The starting design was a 93-residue minibinder directed at a DUF7344 domain-containing protein from Halobacteria.

Target sequence: MRERETATNTPVGVTTPSLDTVFDILADRRRRFVLYHLYDAVDGVSTVEELVDFVAAHEPDDGPSRDELQIALYHIHLPKLEEAGVIEHDQRSETIRYWAQPSLEEWLEHAAYKERDS

Starting binder sequence: SREEYIRERDRLLRELAEAIRRGDEAEIRRLARELVELSRRSPDPEIFFGEDFDPFSSEGYSRWMLEVGDRVMLVASKDGRLAFLIFDARRRR

Predicted starting complex, target first:
């Protein structure tokens, strides 16, 4: 008599990012706050403008300007998240769709515990 | 110096790996706290993967978190193998 053999019997084609990709994503504060917003977004969808506003609202008072953040998100951080399969960026509509990754979300929740407590 | 930091970190990492092999939880927590304290010498986040840690494996690693002040350490460990991320989780001011 046997119990279920695996809780990780994932269908072919479903992937999770490697741990080094997860840690690299979570190393940057701006990427963490993008993910905090997307995690809570209705249907996992947000505009780039909403993401920039959210990140700017959480920067230190002496941090980068909104324009600097917009440039960094557009050219560095959103592409990095897209390369990892965490988001899709529709450049025509300037919208972001978030693709929940269970293992990333477990780590993100640990990070959020400290940073999101108002 | 950076060279001194790396030597101290490597010593702590060897001790931590051994404590993990022994299952010595009090020593594991003590050494992890020391690593987080050492990381304060740099404002940059730190990512570490032991040479024998497979970042592509999803099996059998324990996942835990330690916080010391504003710094957070996210750790994956198994059988003396470990990887971690340390970052500064300061709130907006």
């Amino acid at each position: 008599m046997r119990e279920r053999e695996t809780a990780t019997n994932t269908p072919v084609g479903v992937t999770t990012p490697s741990l080094d990709t997860v840690f690299d994503i979570l190393a940057d504060r701006r990427r963490r706050f993008v993910l905090y917003h997307l995690y809570d977004a209705v249907d996992g969808v947000s505009t780039v403008e909403e993401l920039v506003d959210f990140v700017a609202a959480h920067e230190p008072d002496d941090g980068p300007s909104r324009d600097e953040l917009q440039i960094a998100l557009y050219h560095i951080h959103l592409p990095k998240l897209e390369e990892a399969g965490v988001i899709e960026h529709d450049q025509r509509s300037e919208t972001i769709r978030y693709w929940a990754q269970p293992s990333l979300e477990e780590w993100l929740e640990h990070a959020a515990y400290k940073e999101r407590d108002s | 110096s950076r060279e001194e930091y790396i030597r101290e970190r490597d010593r702590l990492l060897r001790e931590l790996a051994e404590a993990i092999r022994r299952g010595d939880e009090a020593e594991i927590r003590r050494l992890a706290r020391e690593l987080v304290e050492l990381s304060r010498r740099s404002p940059d986040p730190e990512i570490f993967f032991g040479e024998d840690f497979d970042p592509f494996s999803s099996e059998g690693y324990s996942r835990w978190m330690l916080e010391v002040g504003d710094r957070v350490m996210l750790v994956a460990s198994k059988d003396g193998r470990l990887a971690f991320l340390i970052f500064d989780a300061r709130r907006r001011r």

All structures and outcomes here are computed predictions, not laboratory measurements.

The binder laid four strands and their loops across the target's helices. Its Ile47, Phe49, Phe53 and Leu85 covered a largely nonpolar patch running from target Leu19 to Ala27. Its middle strands faced the target helix bearing Trp107, with salt bridges from binder Arg63 to target Glu106 and from binder Glu67 to target Lys114. Its last strand and tail reached target Arg32 and Ala57 to Glu59. Each variant carried one swap in the template, the best binder at that point.

## Position 64

When leucine was introduced in place of Trp64, predicted binding declined sharply. The tryptophan, on the second strand, had only grazed target Trp107, yet the variant could not be placed reliably on the target. The large ring may have supported the binder's own fold.

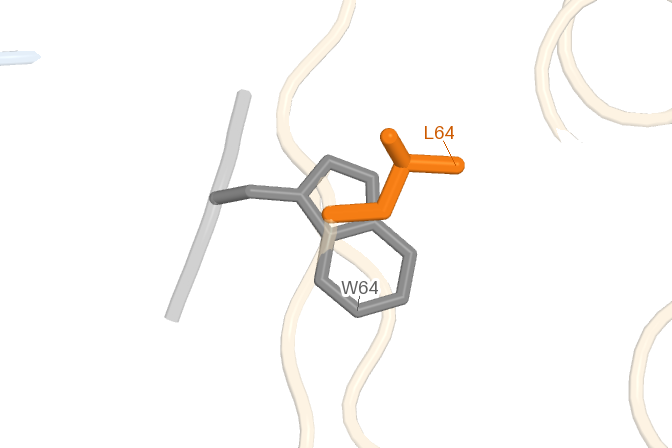
Leucine (orange) in place of Trp64 (gray), overlaid on the template's pose, with no target residue (otherwise blue) near enough to draw. Here and below, any dashes link polar atoms that lie close in one sampled model; a bond that most other predictions lack is treated as absent in the text.

## Position 87

The variant with arginine in place of Phe87 was predicted to bind far worse. On the fourth strand, the phenyl ring had rested against target Arg32 and Ala111; arginine gave no dependable binding arrangement. Losing the ring's fit and putting a positive charge beside Arg32 probably both hurt.

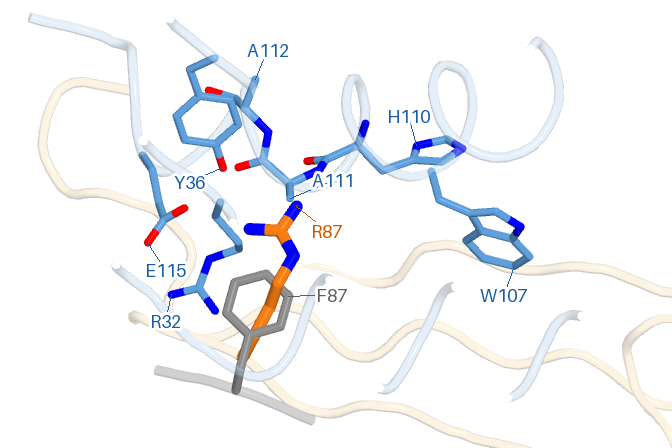
Arginine in place of Phe87, overlaid on the template's pose near target Arg32, Tyr36 and Ala111.

## Position 85

With tyrosine in place of Leu85, modelled affinity moved steeply downward. This fourth-strand leucine had nestled among target Phe23, Leu26 and Ala27, and the variant's placement was uncertain. The nonpolar site probably could not accommodate a longer, hydroxyl-tipped ring.

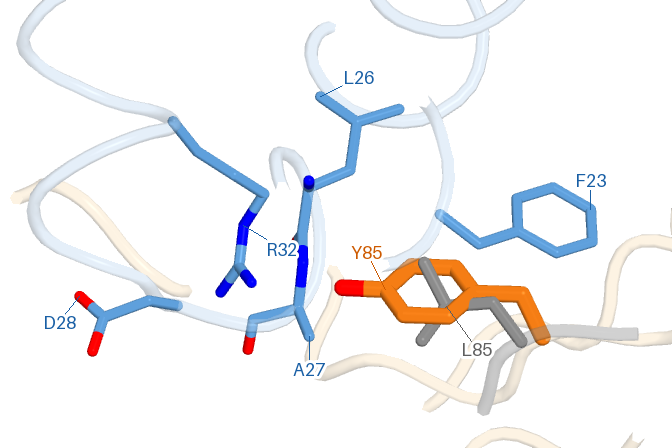
Tyrosine in place of Leu85, overlaid on the template's pose near target Phe23, Leu26 and Ala27.

## Position 88, alanine

When alanine was put in place of Asp88, predicted binding fell heavily. The fourth-strand aspartate had hydrogen-bonded to target Arg32 through its backbone, and the variant found no convincing fit. Since alanine retains those backbone atoms, the acidic side chain may have helped hold the local shape.

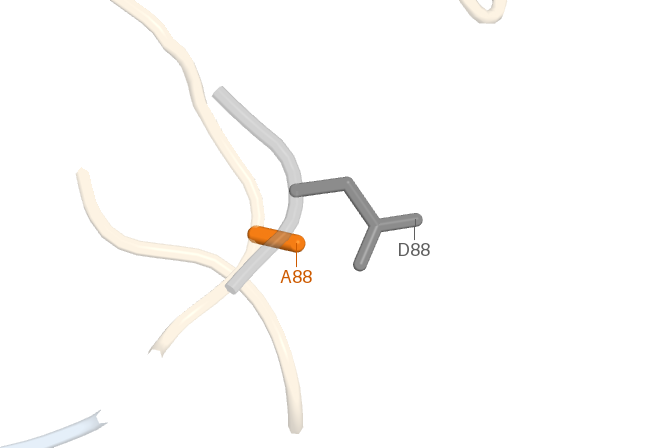
Alanine in place of Asp88, overlaid on the template's pose, with no target residue near enough to draw.

## Position 88, glycine

The variant with glycine in place of Asp88 was also expected to bind far worse. The bond to target Arg32 disappeared and the binder shifted, parting its Ile47 from target Asp24 and costing its Pro55 contacts with target Leu19 and Asp20. Neither small residue seemed able to replace aspartate's support.

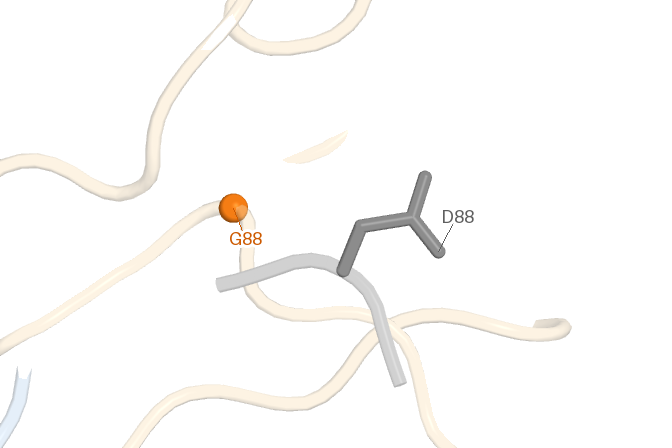
Glycine in place of Asp88, with the template overlaid on the new pose and no target residue near enough to draw.

## Position 92

With lysine in place of Arg92, computed affinity dropped markedly. The tail arginine had hydrogen-bonded to the backbone of target Ala57 and Glu59, whereas lysine merely skimmed target His58 to Asp61, and the binder shifted. Positive charge alone was apparently insufficient without arginine's broad array of hydrogen-bond donors.

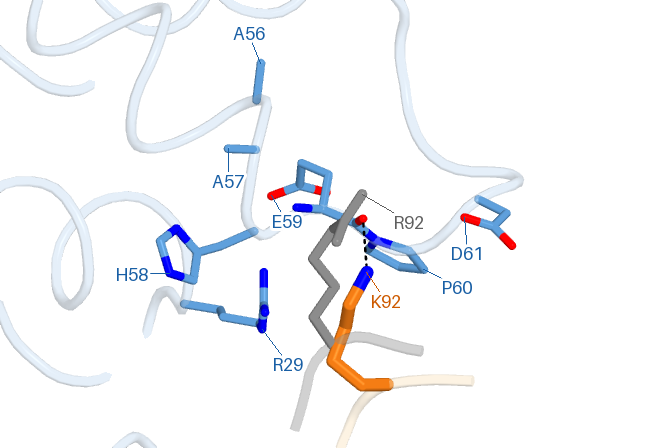
Lysine in place of Arg92, beside target Ala57, His58, Glu59 and Asp61.

## Position 75

When phenylalanine was introduced in place of Val75, predicted binding weakened greatly. The third-strand valine had made only marginal contact with target Trp107, and no trustworthy complex emerged after the swap. The contacts did not explain this, though the ring may have crowded the binder's interior.

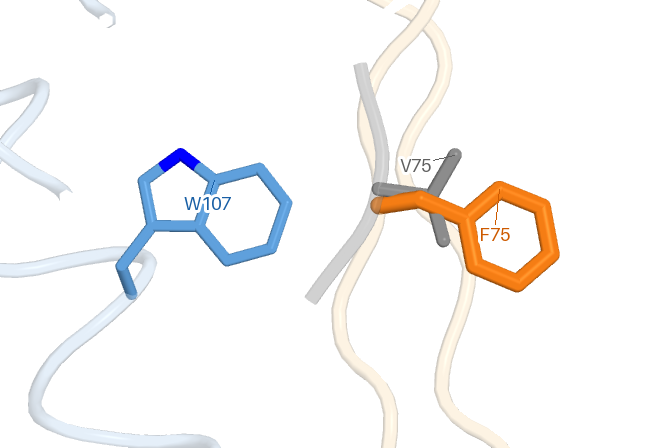
Phenylalanine in place of Val75, beside target Trp107.

## Position 56

The variant with asparagine in place of Phe56 was predicted to bind better, and it became the template. The loop phenylalanine had leaned on target Ser18, which asparagine only brushed, and binder Arg92 lost its hydrogen bond to target Glu59. These changes did not account for the gain; a small polar residue may simply have suited the loop.

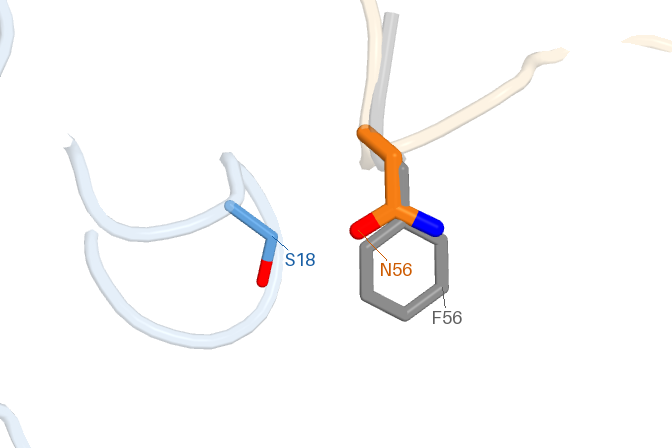
Asparagine in place of Phe56, beside target Ser18.

## Position 93

With tyrosine in place of Arg93, modelled affinity moved downward. Both versions of the binder's last residue scarcely reached target Asp61, but binder Glu67 lost its packing against target Lys114. Arginine may have offered a loose attraction to the acidic target loop that neutral tyrosine could not.

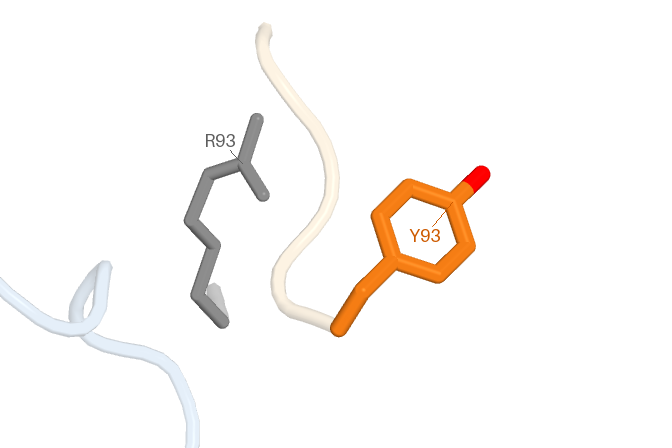
Tyrosine in place of Arg93, with no target residue near enough to draw.

## Position 83, isoleucine

When isoleucine was put in place of Ala83, predicted binding declined severely. The fourth-strand alanine had lain just within reach of target Leu19 and Phe23, and the variant could not be positioned with certainty. There was probably too little room for a branched side chain.

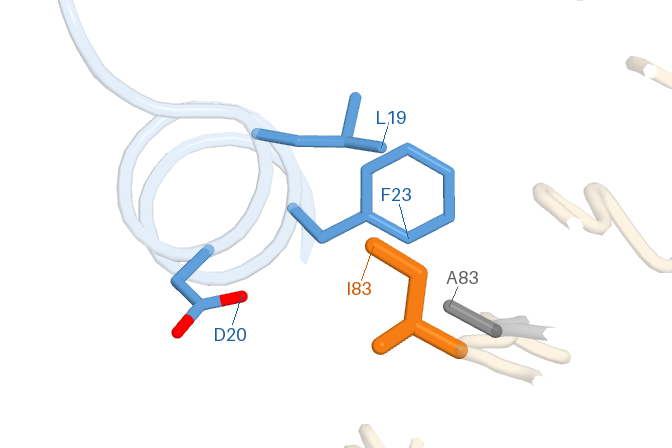
Isoleucine in place of Ala83, beside target Leu19, Asp20 and Phe23.

## Position 83, tyrosine

The variant with tyrosine in place of Ala83 was expected to bind much worse. Tyrosine pressed against target Leu19, Asp20 and Phe23 and hydrogen-bonded to Asp20, and the middle strands gained contacts too. However, binder Phe49 and Phe53 lost target Leu19, and binder Pro45 lost target Ala27. The added bulk seemingly displaced packing worth more than it supplied.

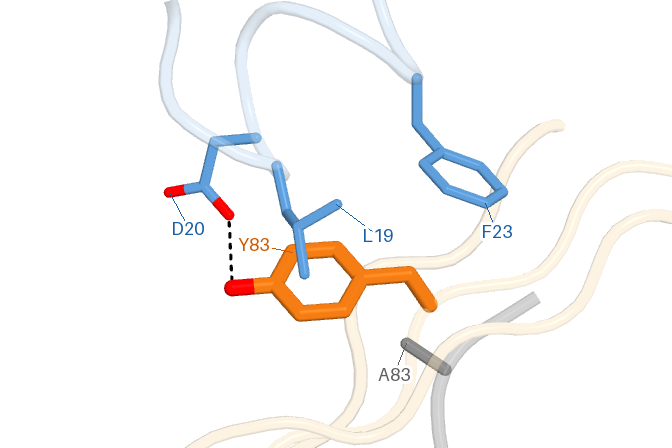
Tyrosine in place of Ala83, beside target Leu19, Asp20 and Phe23.

## Position 53

With alanine in place of Phe53, computed affinity decreased. The loop ring had covered target Leu19, whereas alanine kept no consistent contact. New contacts arose elsewhere, but binder Val72 and Phe87 drew away from target Lys114 and Ala111, respectively. A methyl group was probably too short to shield the leucine.

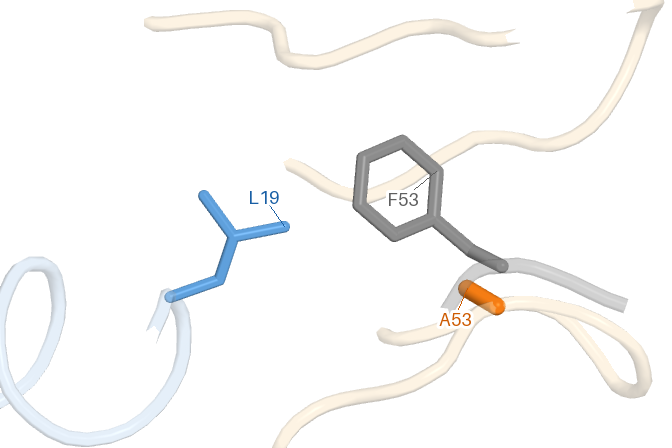
Alanine in place of Phe53, beside target Leu19.

## Position 70

When tryptophan was introduced in place of Asp70, predicted binding fell sharply. The loop aspartate had made only glancing contact with target Lys114, and the variant had no well-defined placement. Aspartate may have stabilized the turn or complemented the lysine's charge, roles a bulky neutral ring would fill poorly.

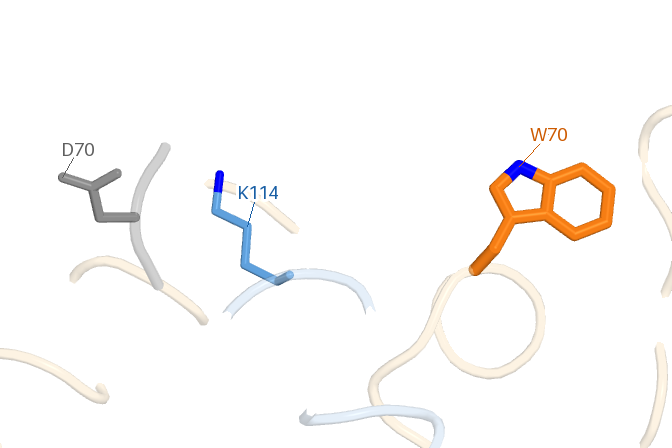
Tryptophan in place of Asp70, overlaid on the template's pose near target Lys114.

## Position 74

The variant with phenylalanine in place of Leu74 was predicted to bind better. From the third strand, leucine had engaged target Trp107; phenylalanine kept that contact and reached target Phe23, Leu26, His110 and Ala111. The larger ring appeared to fill a partly aromatic hollow between the target's helices.

Binder Met65 also gained target Trp107. The backbone hydrogen bond of binder Pro55 moved from target Leu19 to Asp20, while binder Ser57 paired with the Leu19 backbone. This variant, carrying both Asn56 and Phe74, became the template.

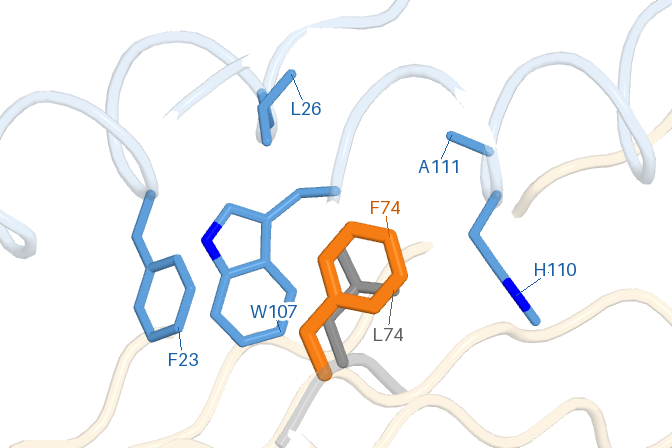
Phenylalanine in place of Leu74, among target Phe23, Leu26, Trp107, His110 and Ala111.

## Position 83, proline

With proline in place of Ala83, modelled affinity moved far downward. Alanine's faint contact with target Leu19 and Phe23 gave way to an unresolved binding arrangement. Proline constrains the backbone and lacks an amide hydrogen, so it probably distorted the fourth strand at an already tight spot.

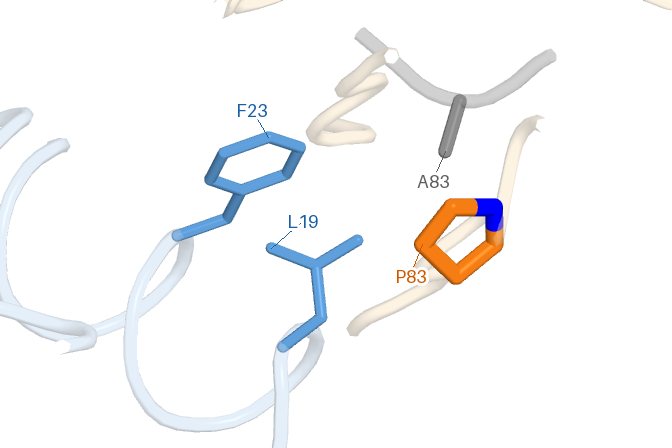
Proline in place of Ala83, overlaid on the template's pose near target Leu19 and Phe23.

## Position 61

When serine was put in place of Tyr61, predicted binding held roughly steady, and the template was retained. The loop tyrosine had lain against target Leu19, while serine made no lasting contact. Nearby backbone pairing rearranged, binder Phe74 lost target Leu26, and binder Arg91 gained hydrogen bonds to the backbone of target Tyr113 and Lys114. Gains and losses may have balanced.

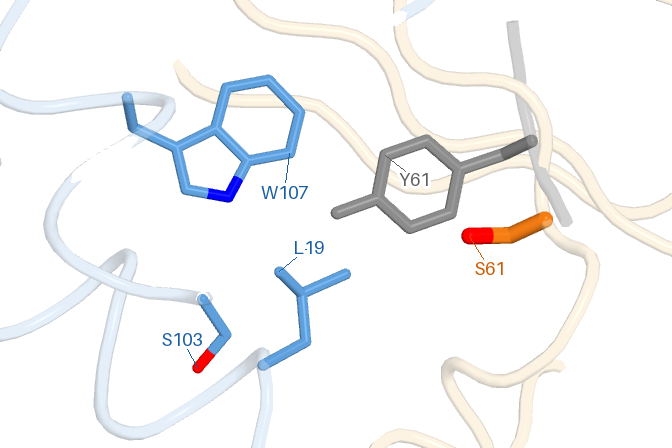
Serine in place of Tyr61, beside target Leu19, Ser103 and Trp107.

## Position 87 revisited

The variant with tyrosine in place of Phe87 was expected to bind far worse. The ring still met target Arg32 but lost target Ala111, and binder Glu67 no longer rested against target His110. Together with the arginine result, this suggested a closely fitted site that disfavored a longer side chain with a polar tip.

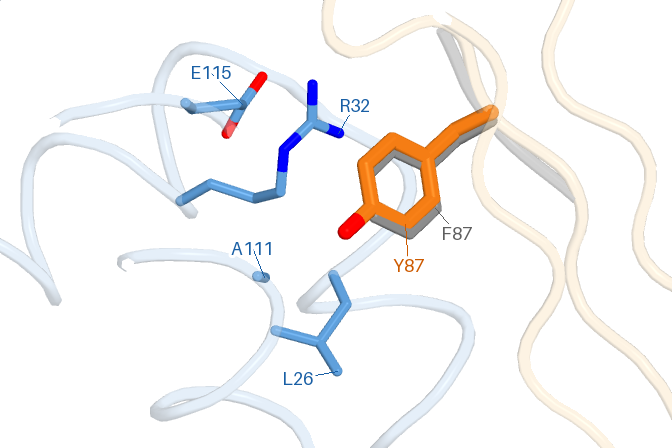
Tyrosine in place of Phe87, beside target Leu26, Arg32, Ala111 and Glu115.

## Position 85 revisited

With tyrosine in place of Leu85, now alongside Asn56 and Phe74, computed affinity again dropped steeply. Leucine had still sat among target Phe23, Leu26 and Ala27, and tyrosine again yielded no credible complex. The intervening swaps had apparently made no room for it.

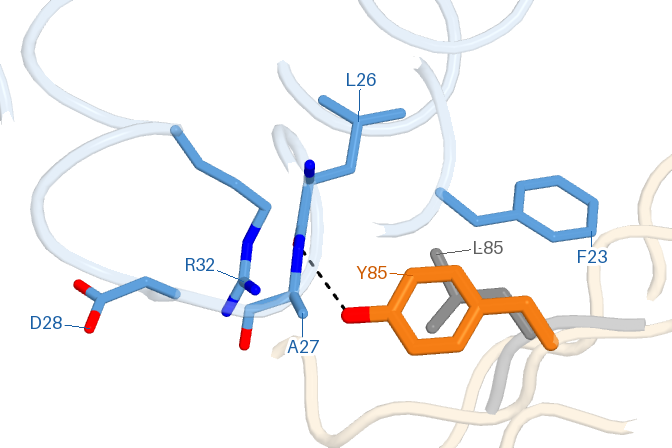
Tyrosine in place of Leu85, beside target Phe23, Leu26 and Ala27.

## Position 49

When lysine was introduced in place of Phe49, predicted binding declined greatly. The first-strand ring had spanned target Leu19, Asp20 and Phe23, whereas lysine hardly reached target Asp20 and Asp24. Binder Pro55 and Ser57 also lost their backbone hydrogen bonds to the target. Nearby acidic residues apparently could not repay the loss of nonpolar packing.

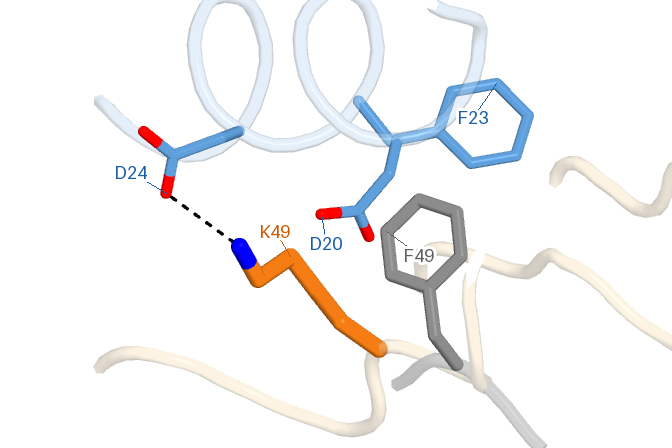
Lysine in place of Phe49 near target Asp20, Phe23 and Asp24, with the template overlaid on the new pose.

## The resulting design

The best design carried asparagine in place of Phe56 and phenylalanine in place of Leu74. It was predicted to bind far better than the starting design, with a confidently modelled interface.

Final binder sequence: SREEYIRERDRLLRELAEAIRRGDEAEIRRLARELVELSRRSPDPEIFFGEDFDPNSSEGYSRWMLEVGDRVMFVASKDGRLAFLIFDARRRR

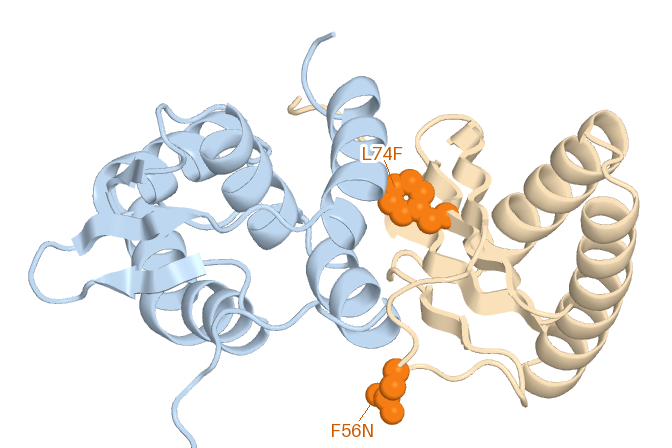
The final complex, with the target pale blue, the binder pale orange, and binder Asn56 and Phe74 as orange spheres.

Overall, the predictions favored closely fitted nonpolar side chains over target Leu19, Phe23, Leu26, Trp107 and Ala111. On the binder, that meant phenylalanine at 49, 53, 74 and 87, leucine at 85, and a small alanine at 83. Around this core they favored asparagine at 56, aspartate at 70 and 88, and arginine at 92 and 93, with Arg92 bonding to the target's backbone. Binder Trp64 and Val75 appeared worth keeping despite little target contact, whereas position 61 tolerated serine.

The predictions disfavored charged or hydroxyl-bearing replacements at binder positions 49, 85 and 87, added bulk at 70, 75 and 83, proline at 83, and trimming at 53 or 88. A larger side chain helped only at 74, where the target seemed to have space left to fill.